Client: A phenylalanine sits in a loop of my target, with another right beside it. The protein is a DUF2147 domain-containing protein from Bacteroidota.

Its sequence is: MYKVLFSFLLMLVSMAGFSQNTKDPIIGKWTDDAQDRTIEFVAQGDHFNAVILKAKDGSLVGKTQISGLQKNGSDAYKNGTIYVIKQGKTASCTAKINGNNQLVITGKMGFFSKSQTWTRTK

My starting minibinder is: DLNLSDDELNKLVDLVKEDVAKEPDLDSDKEEFQTLFRLIKKHLPNATDKELEAYVEVIMPMIKKFMENIQ

Co-folded model of the target and the binder:
Amino acid sequence: MYKVLFSFLLMLVSMAGFSQNTKDPIIGKWTDDAQDRTIEFVAQGDHFNAVILKAKDGSLVGKTQISGLQKNGSDAYKNGTIYVIKQGKTASCTAKINGNNQLVITGKMGFFSKSQTWTRTK
Amino acid sequence: DLNLSDDELNKLVDLVKEDVAKEPDLDSDKEEFQTLFRLIKKHLPNATDKELEAYVEVIMPMIKKFMENIQ
């Protein structure tokens, strides 16, 4: 009896695996084209945070690069915070996904701004 | 033209960064220059206009470099 139920549950899990499109497009790993840096976005409630997975300066690994991004449409995000970790400073940020595999993050401090382009990676 | 030590300049830059973060977006380099001039004068009220212009010329690129390294 339980063997039939176990096989049925395994089949259901396999079918659920085919429906892998429930997470936000920003979720996952992104690499900076100009630097040896990789960040990973994860959901925390209705916000998104990014943790550094790889960096030239290894002391940065495991630290939060970005916090608090909120969805602002299907491919845009607002109200985020970028951490300038070595200086203990922050700036505000927004993000935009282009073509599924390009993420543009724009940091802002008053009238100063800087955009960086990240590429999706595994 | 600059009368500040490196430490004093860095402290001034930190104060100015805090002030500029509260400023609205600006549409021109002239407005950006004038805004930094005003913010620096707030912390150096006895500086001449020529000295304040020189401070803007030094501090503007220091803040832009900070923005380039923000990630």
């Amino acid at each position: 009896m339980y063997k039939v139920l176990f096989s049925f549950l395994l089949m259901l899990v396999s079918m659920a695996g085919f429906s892998q499109n429930t997470k936000d497009p920003i979720i996952g790993k992104w690499t900076d084209d100009a630097q040896d840096r990789t960040i990973e976005f994860v959901a925390q409630g209705d916000h998104f945070n990014a943790v550094i997975l790889k960096a030239k300066d290894g002391s940065l690994v495991g630290k939060t690069q970005i916090s608090g991004l909120q969805k602002n449409g299907s491919d845009a995000y607002k109200n985020g915070t970028i951490y300038v970790i070595k200086q203990g400073k922050t700036a505000s940020c927004t993000a935009k996904i282009n073509g599924n595999n390009q993420l543009v993050i724009t940091g802002k401090m008053g009238f100063f701004s800087k955009s960086q382009t990240w590429t999706r990676t595994k | 033209d600059l009368n500040l030590s490196d430490d004093e300049l860095n402290k001034l830059v930190d104060l100015v960064k805090e002030d500029v973060a509260k400023e609205p977006d600006l549409d021109s380099d002239k407005e950006e220059f004038q805004t930094l001039f005003r913010l620096i004068k707030k912390h150096l009220p006895n500086a001449t206009d020529k000295e304040l212009e020189a401070y803007v010329e030094v501090i503007m690129p220091m803040i832009k470099k900070f923005m380039e390294n923000i990630q």

Consultant: Those are the target's F111 and F112. Binder helix 2 meets F111, helix 3 meets F112, and helix 1 reaches both. Every structure and outcome here is a prediction, with no measured affinity behind it.

Client: What about mutating the binder with A21K in helix 1, E68D in helix 3 and I70L in the tail?

Consultant: The combination is predicted to strengthen binding greatly and becomes the current lead. A21 only grazed the target, whereas the longer K21 lies against target M109 and hydrogen-bonds to T90, backbone included. D68 turns simple contact with target K114 into a salt bridge. L70 keeps target I82, trading V84 for A91 and G107. Binder D14 also reaches target K89. No single mutation can take the credit.

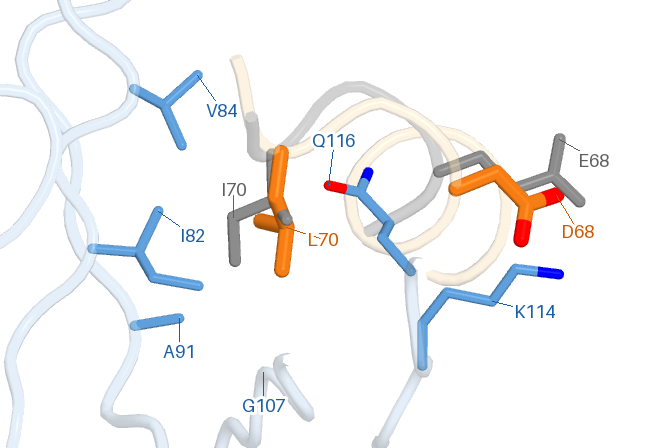
I70L and E68D near target I82, V84, A91, G107 and K114, with old side chains gray, new ones orange and target residues blue. In every panel, a dashed line is a polar contact in that particular model; the description keeps to bonds found in a majority of the models.

Client: And K64L, in helix 3?

Consultant: It is predicted to weaken binding sharply, so lysine stays. Both side chains touch target F112. Elsewhere, binder Q71 gains a hydrogen bond to target Q116, while binder D14 loses target K89. These shifts do not clearly explain so large a drop.

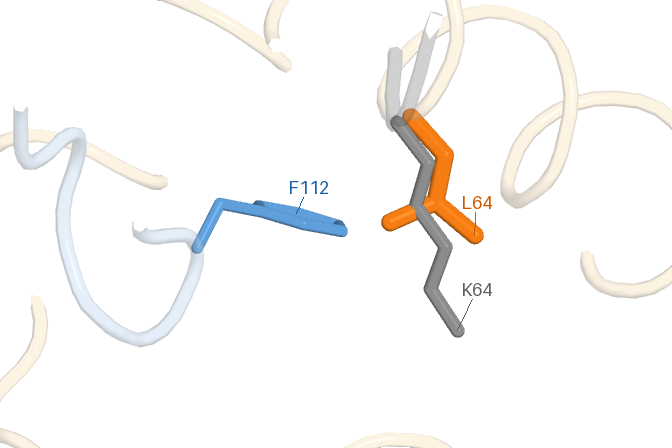
K64L beside target F112.

Client: How does the mutant with K21L, D68E and, in helix 2, E32F fare?

Consultant: It is predicted to impair binding severely, and no reliable bound arrangement emerges. Leucine cannot supply K21's side-chain hydrogen bonds to target T90, which may matter. But the mutant also alters E32's contact with target F111 and D68's salt bridge to K114, so the cause is unresolved.

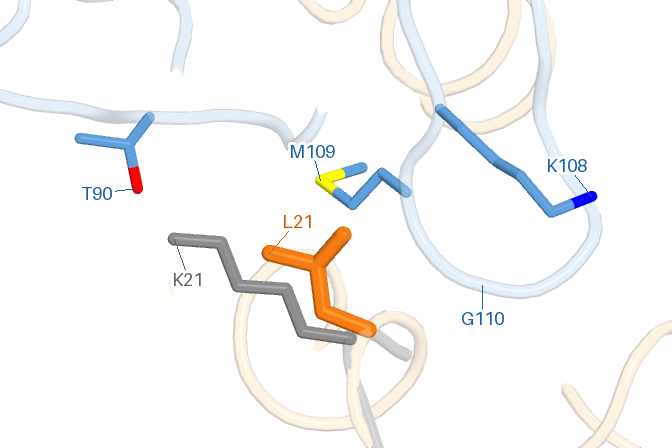
K21L, overlaid on the earlier design's pose, near target T90, K108, M109 and G110.

Client: What does K17M do in helix 1?

Consultant: This mutation is predicted to improve binding markedly, and the mutant becomes the current lead. K17 touched target M109 and hydrogen-bonded to Q87. Methionine gives up that bond, keeps M109 and adds contact with target K89. A flexible, uncharged chain probably suits both M109 and the hydrocarbon stem of K89, without putting another positive charge nearby.

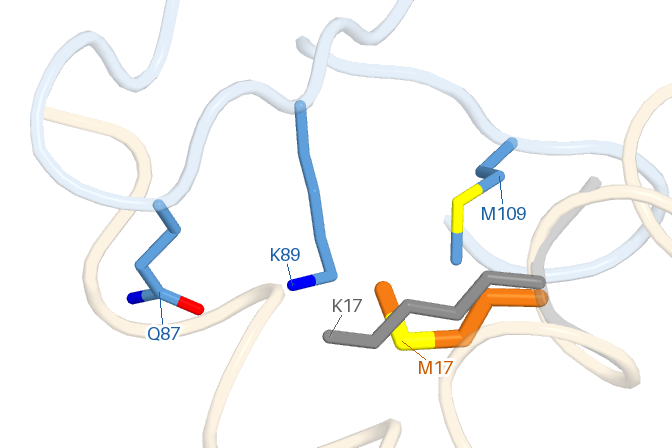
K17M among target Q87, K89 and M109.

Client: What about M60N, in helix 3?

Consultant: Predicted binding hardly moves, so M60 stays. Methionine rests against target F112, which the shorter, polar asparagine only brushes. Binder L36 now reaches that ring and binder Q71 hydrogen-bonds to target R37, perhaps compensating.

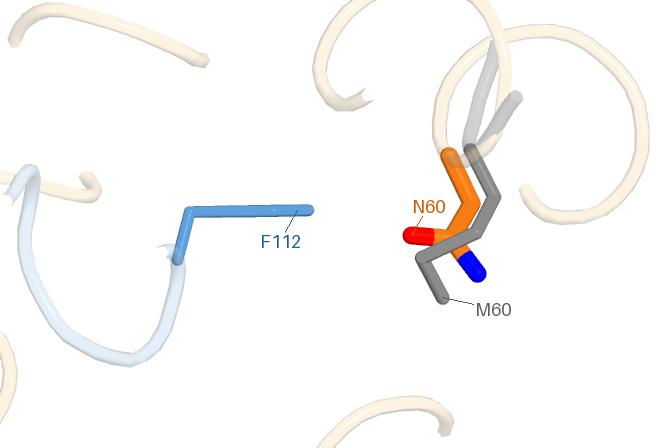
M60N beside target F112.

Client: And N10D, in helix 1?

Consultant: It is predicted to leave binding about the same. Neither side chain makes lasting contact with the target, so the added charge seems to have no partner. The current lead keeps N10.

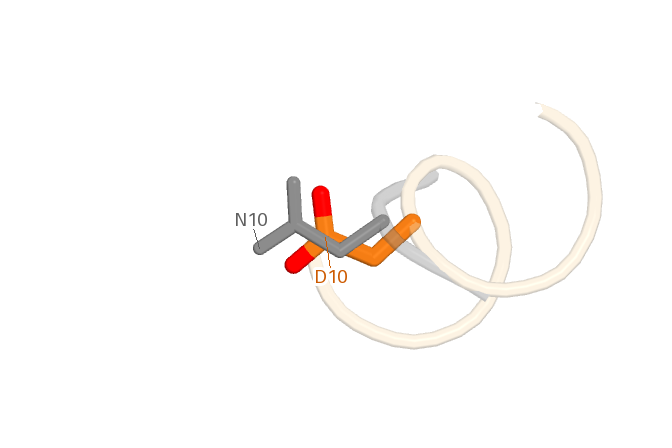
N10D, with no target residue close enough to draw.

Client: What happens with F66Y, in helix 3?

Consultant: Adding that hydroxyl is predicted to weaken binding substantially, so F66 stays. Phenylalanine nestles among target V84, Q87, K89 and M109, but tyrosine retains only Q87 and K89. The tail shifts too: binder L70 picks up target V84, and binder Q71 leaves target D32 and W118 for hydrogen bonds with Q35 and Q65. I infer that the hydroxyl fits poorly here and pulls the ring from its nonpolar partners.

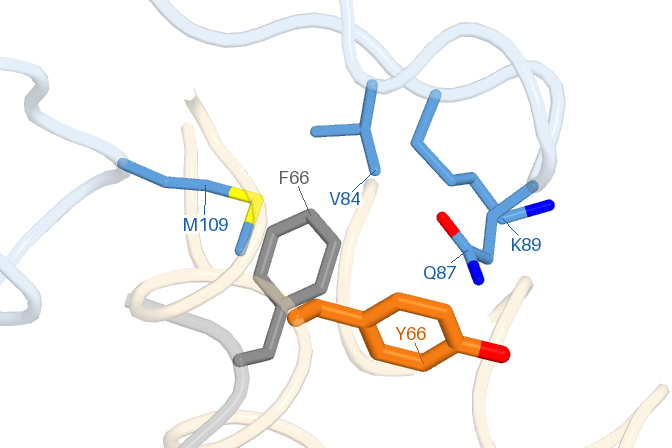
F66Y among target V84, Q87, K89 and M109.

Client: How about D68Q?

Consultant: The prediction is essentially unchanged binding, and D68 is retained. Its salt bridge to target K114 becomes a hydrogen bond, suggesting that a neutral polar partner can serve as well as a charged one.

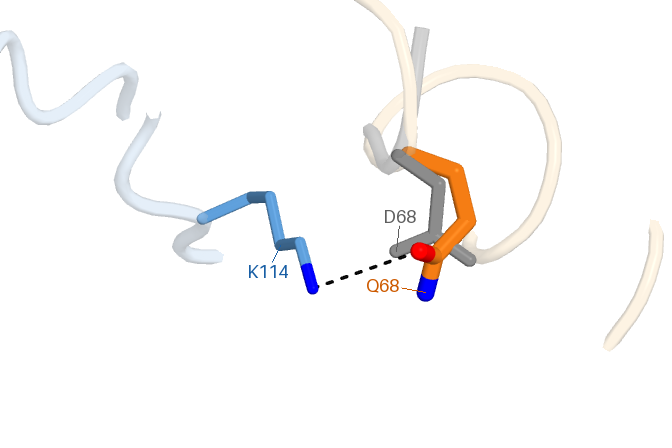
D68Q beside target K114.

Client: Suppose V20R in helix 1, D25Y in the following loop and I63V in helix 3 come together?

Consultant: They are predicted to impair binding heavily and are not kept. The complex is too uncertain to read new contacts from. In the current lead, V20 and I63 flank target F112, while D25 pairs with target K108. A bulky charge beside the ring, a smaller hydrophobic partner or the missing salt bridge could each contribute.

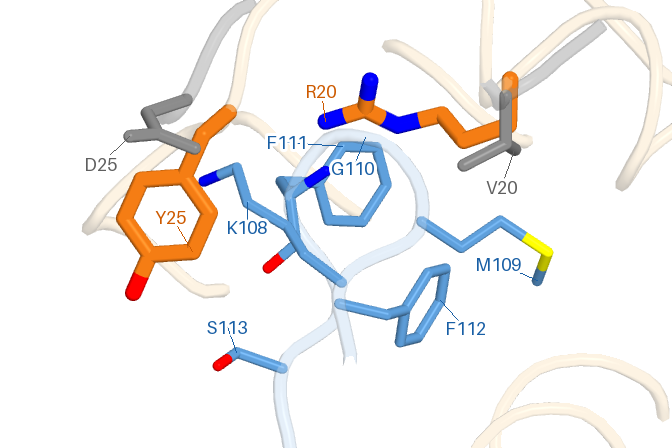
D25Y and V20R, overlaid on the earlier design's pose, near target K108, M109, F111 and F112.

Client: And M17A with E32I and I63F?

Consultant: This mutant is predicted to weaken binding considerably, so the current lead stands. Alanine loses target K89 and scarcely reaches M109. I32 touches target F111 as E32 did, and F63 adds target M109 to F112. Meanwhile, binder E23 gains F111, but binder K64 loses F112 and binder M67 loses M109. A gap at 17 or crowding at 63 is plausible, though neither is isolated.

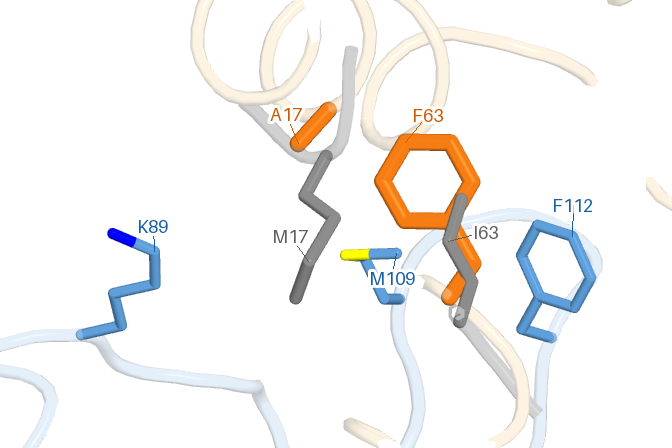
I63F and M17A near target K89, M109 and F112.

Client: What of D25E?

Consultant: No real change in binding is predicted, so D25 remains. The longer acid preserves the salt bridge to target K108, which apparently accepts either reach. Binder Q71 slips off target W118 with no evident cost.

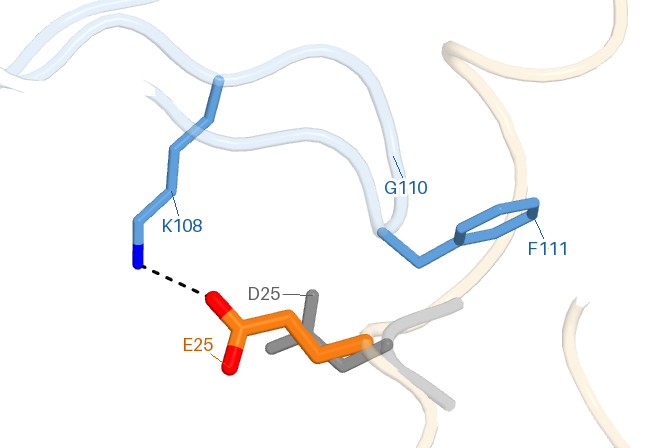
D25E near target K108, G110 and F111.

Client: What about L36V, in helix 2?

Consultant: Binding is predicted to stay much as it is, and leucine is kept. The shorter valine largely withdraws from target F111, while binder E23 comes into contact with it. With other binder residues around that ring, one loosened contact seems tolerable.

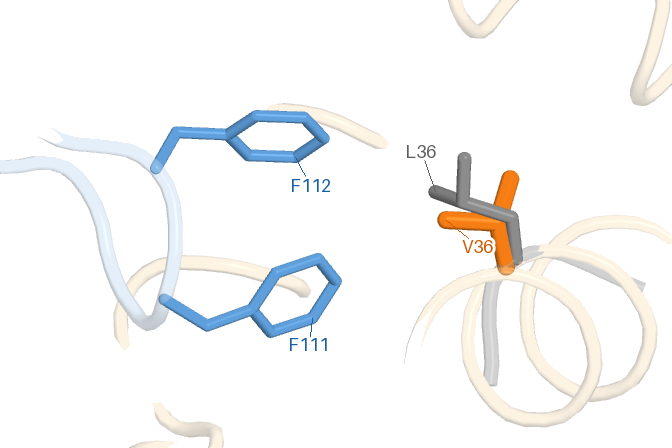
L36V near target F111 and F112.

Client: And L26M, in the loop after helix 1?

Consultant: This too is predicted to make little difference, so L26 stays. Leucine and methionine both lie against target F111, as suits hydrophobic chains of similar size.

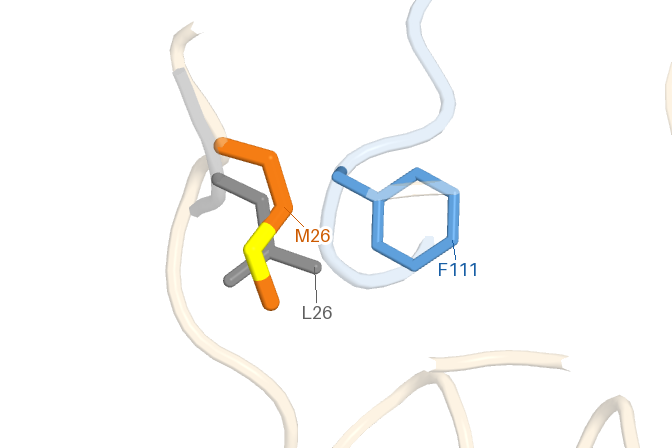
L26M beside target F111.

Client: How does D14S in helix 1 fare with D25L and L70Y?

Consultant: The trio is predicted to impair binding greatly and is set aside, with no dependable placement on the target. It removes the acids that form salt bridges with target K89 and K108. It also puts a large ring where L70 fits against target I82, A91 and G107 and makes a backbone hydrogen bond to Q116. Lost charge pairing, crowding or both could be responsible.

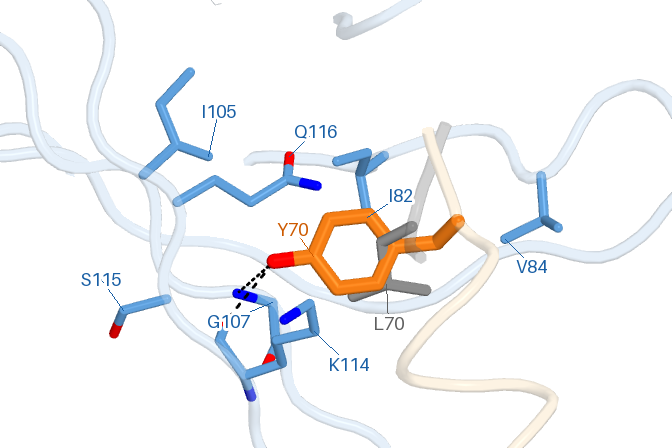
L70Y near target I82, V84, G107, K114 and Q116.

Client: What does P24A do in the loop after helix 1?

Consultant: It is predicted to have almost no effect on binding, and P24 remains. Both residues merely skim target F111, so proline's rigidity appears dispensable here.

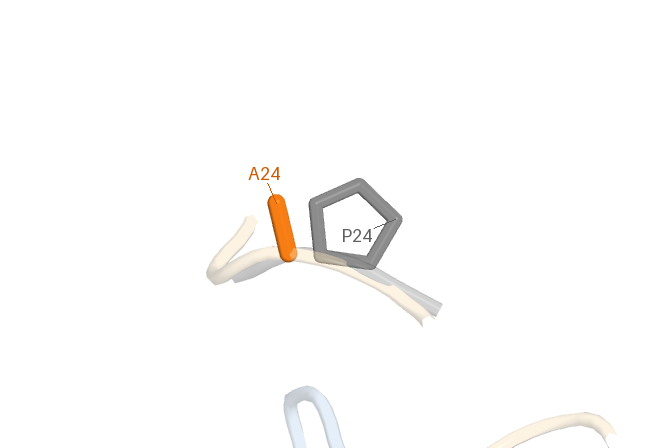
P24A, with no target residue near enough to show.

Client: And M17Y?

Consultant: Tyrosine is predicted to weaken binding by a wide margin, so M17 stays. Y17 keeps target K89 and M109 and adds a hydrogen bond to the T90 backbone, and binder E23 gains target F111. However, binder K21 loses its own bond to that backbone, and binder F66 loses target V84 and M109. The rigid ring probably displaces neighbors that methionine accommodates.

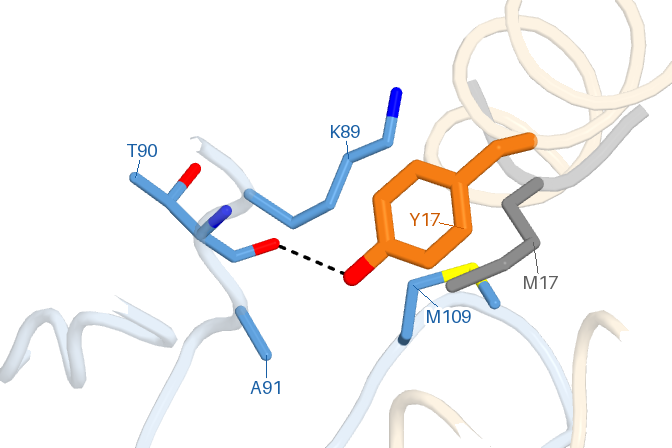
M17Y among target K89, T90, A91 and M109.

Client: Which design comes out best overall?

Consultant: The one carrying K17M, A21K, E68D and I70L. It is predicted to bind far better than the start, with a confidently modelled interface.

Its sequence is: DLNLSDDELNKLVDLVMEDVKKEPDLDSDKEEFQTLFRLIKKHLPNATDKELEAYVEVIMPMIKKFMDNLQ

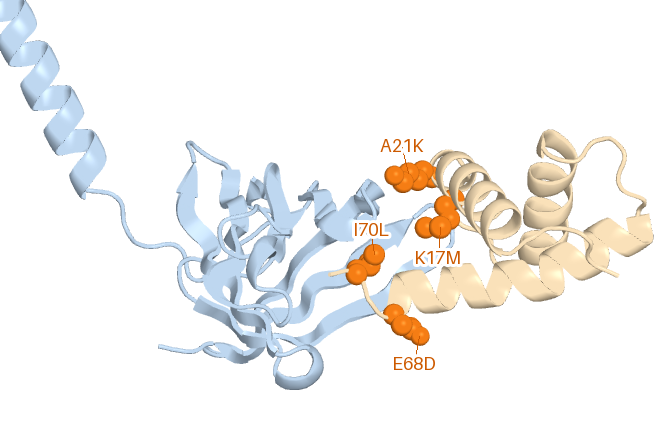
The final complex, with the target pale blue, the binder pale orange and side chains that differ from the start as orange spheres.

Client: So what does this target want from a binder?

Consultant: The predictions favor a largely nonpolar surface around its paired phenylalanines, with polar partners at the edges. Binder L26, E32, T35 and L36 surround target F111, while binder V20, M60, I63, K64 and M67 surround F112. The clearest preferences are flexible, uncharged methionine at binder 17, against target K89 and M109, phenylalanine at 66, against V84 and M109, and lysine over leucine at 64.

The favored design also places binder K21 by target T90 and binder L70 by target I82, and pairs its D14, D25 and D68 with target K89, K108 and K114, though their individual contributions are unproven. Either acid serves at 25, and glutamine serves at 68. Binder positions 10, 24, 26, 36 and 60 tolerate the changes tried. The predictions argue against tyrosine at 17 or 66, and suggest caution with combinations that remove polar partners or add bulk within the interface.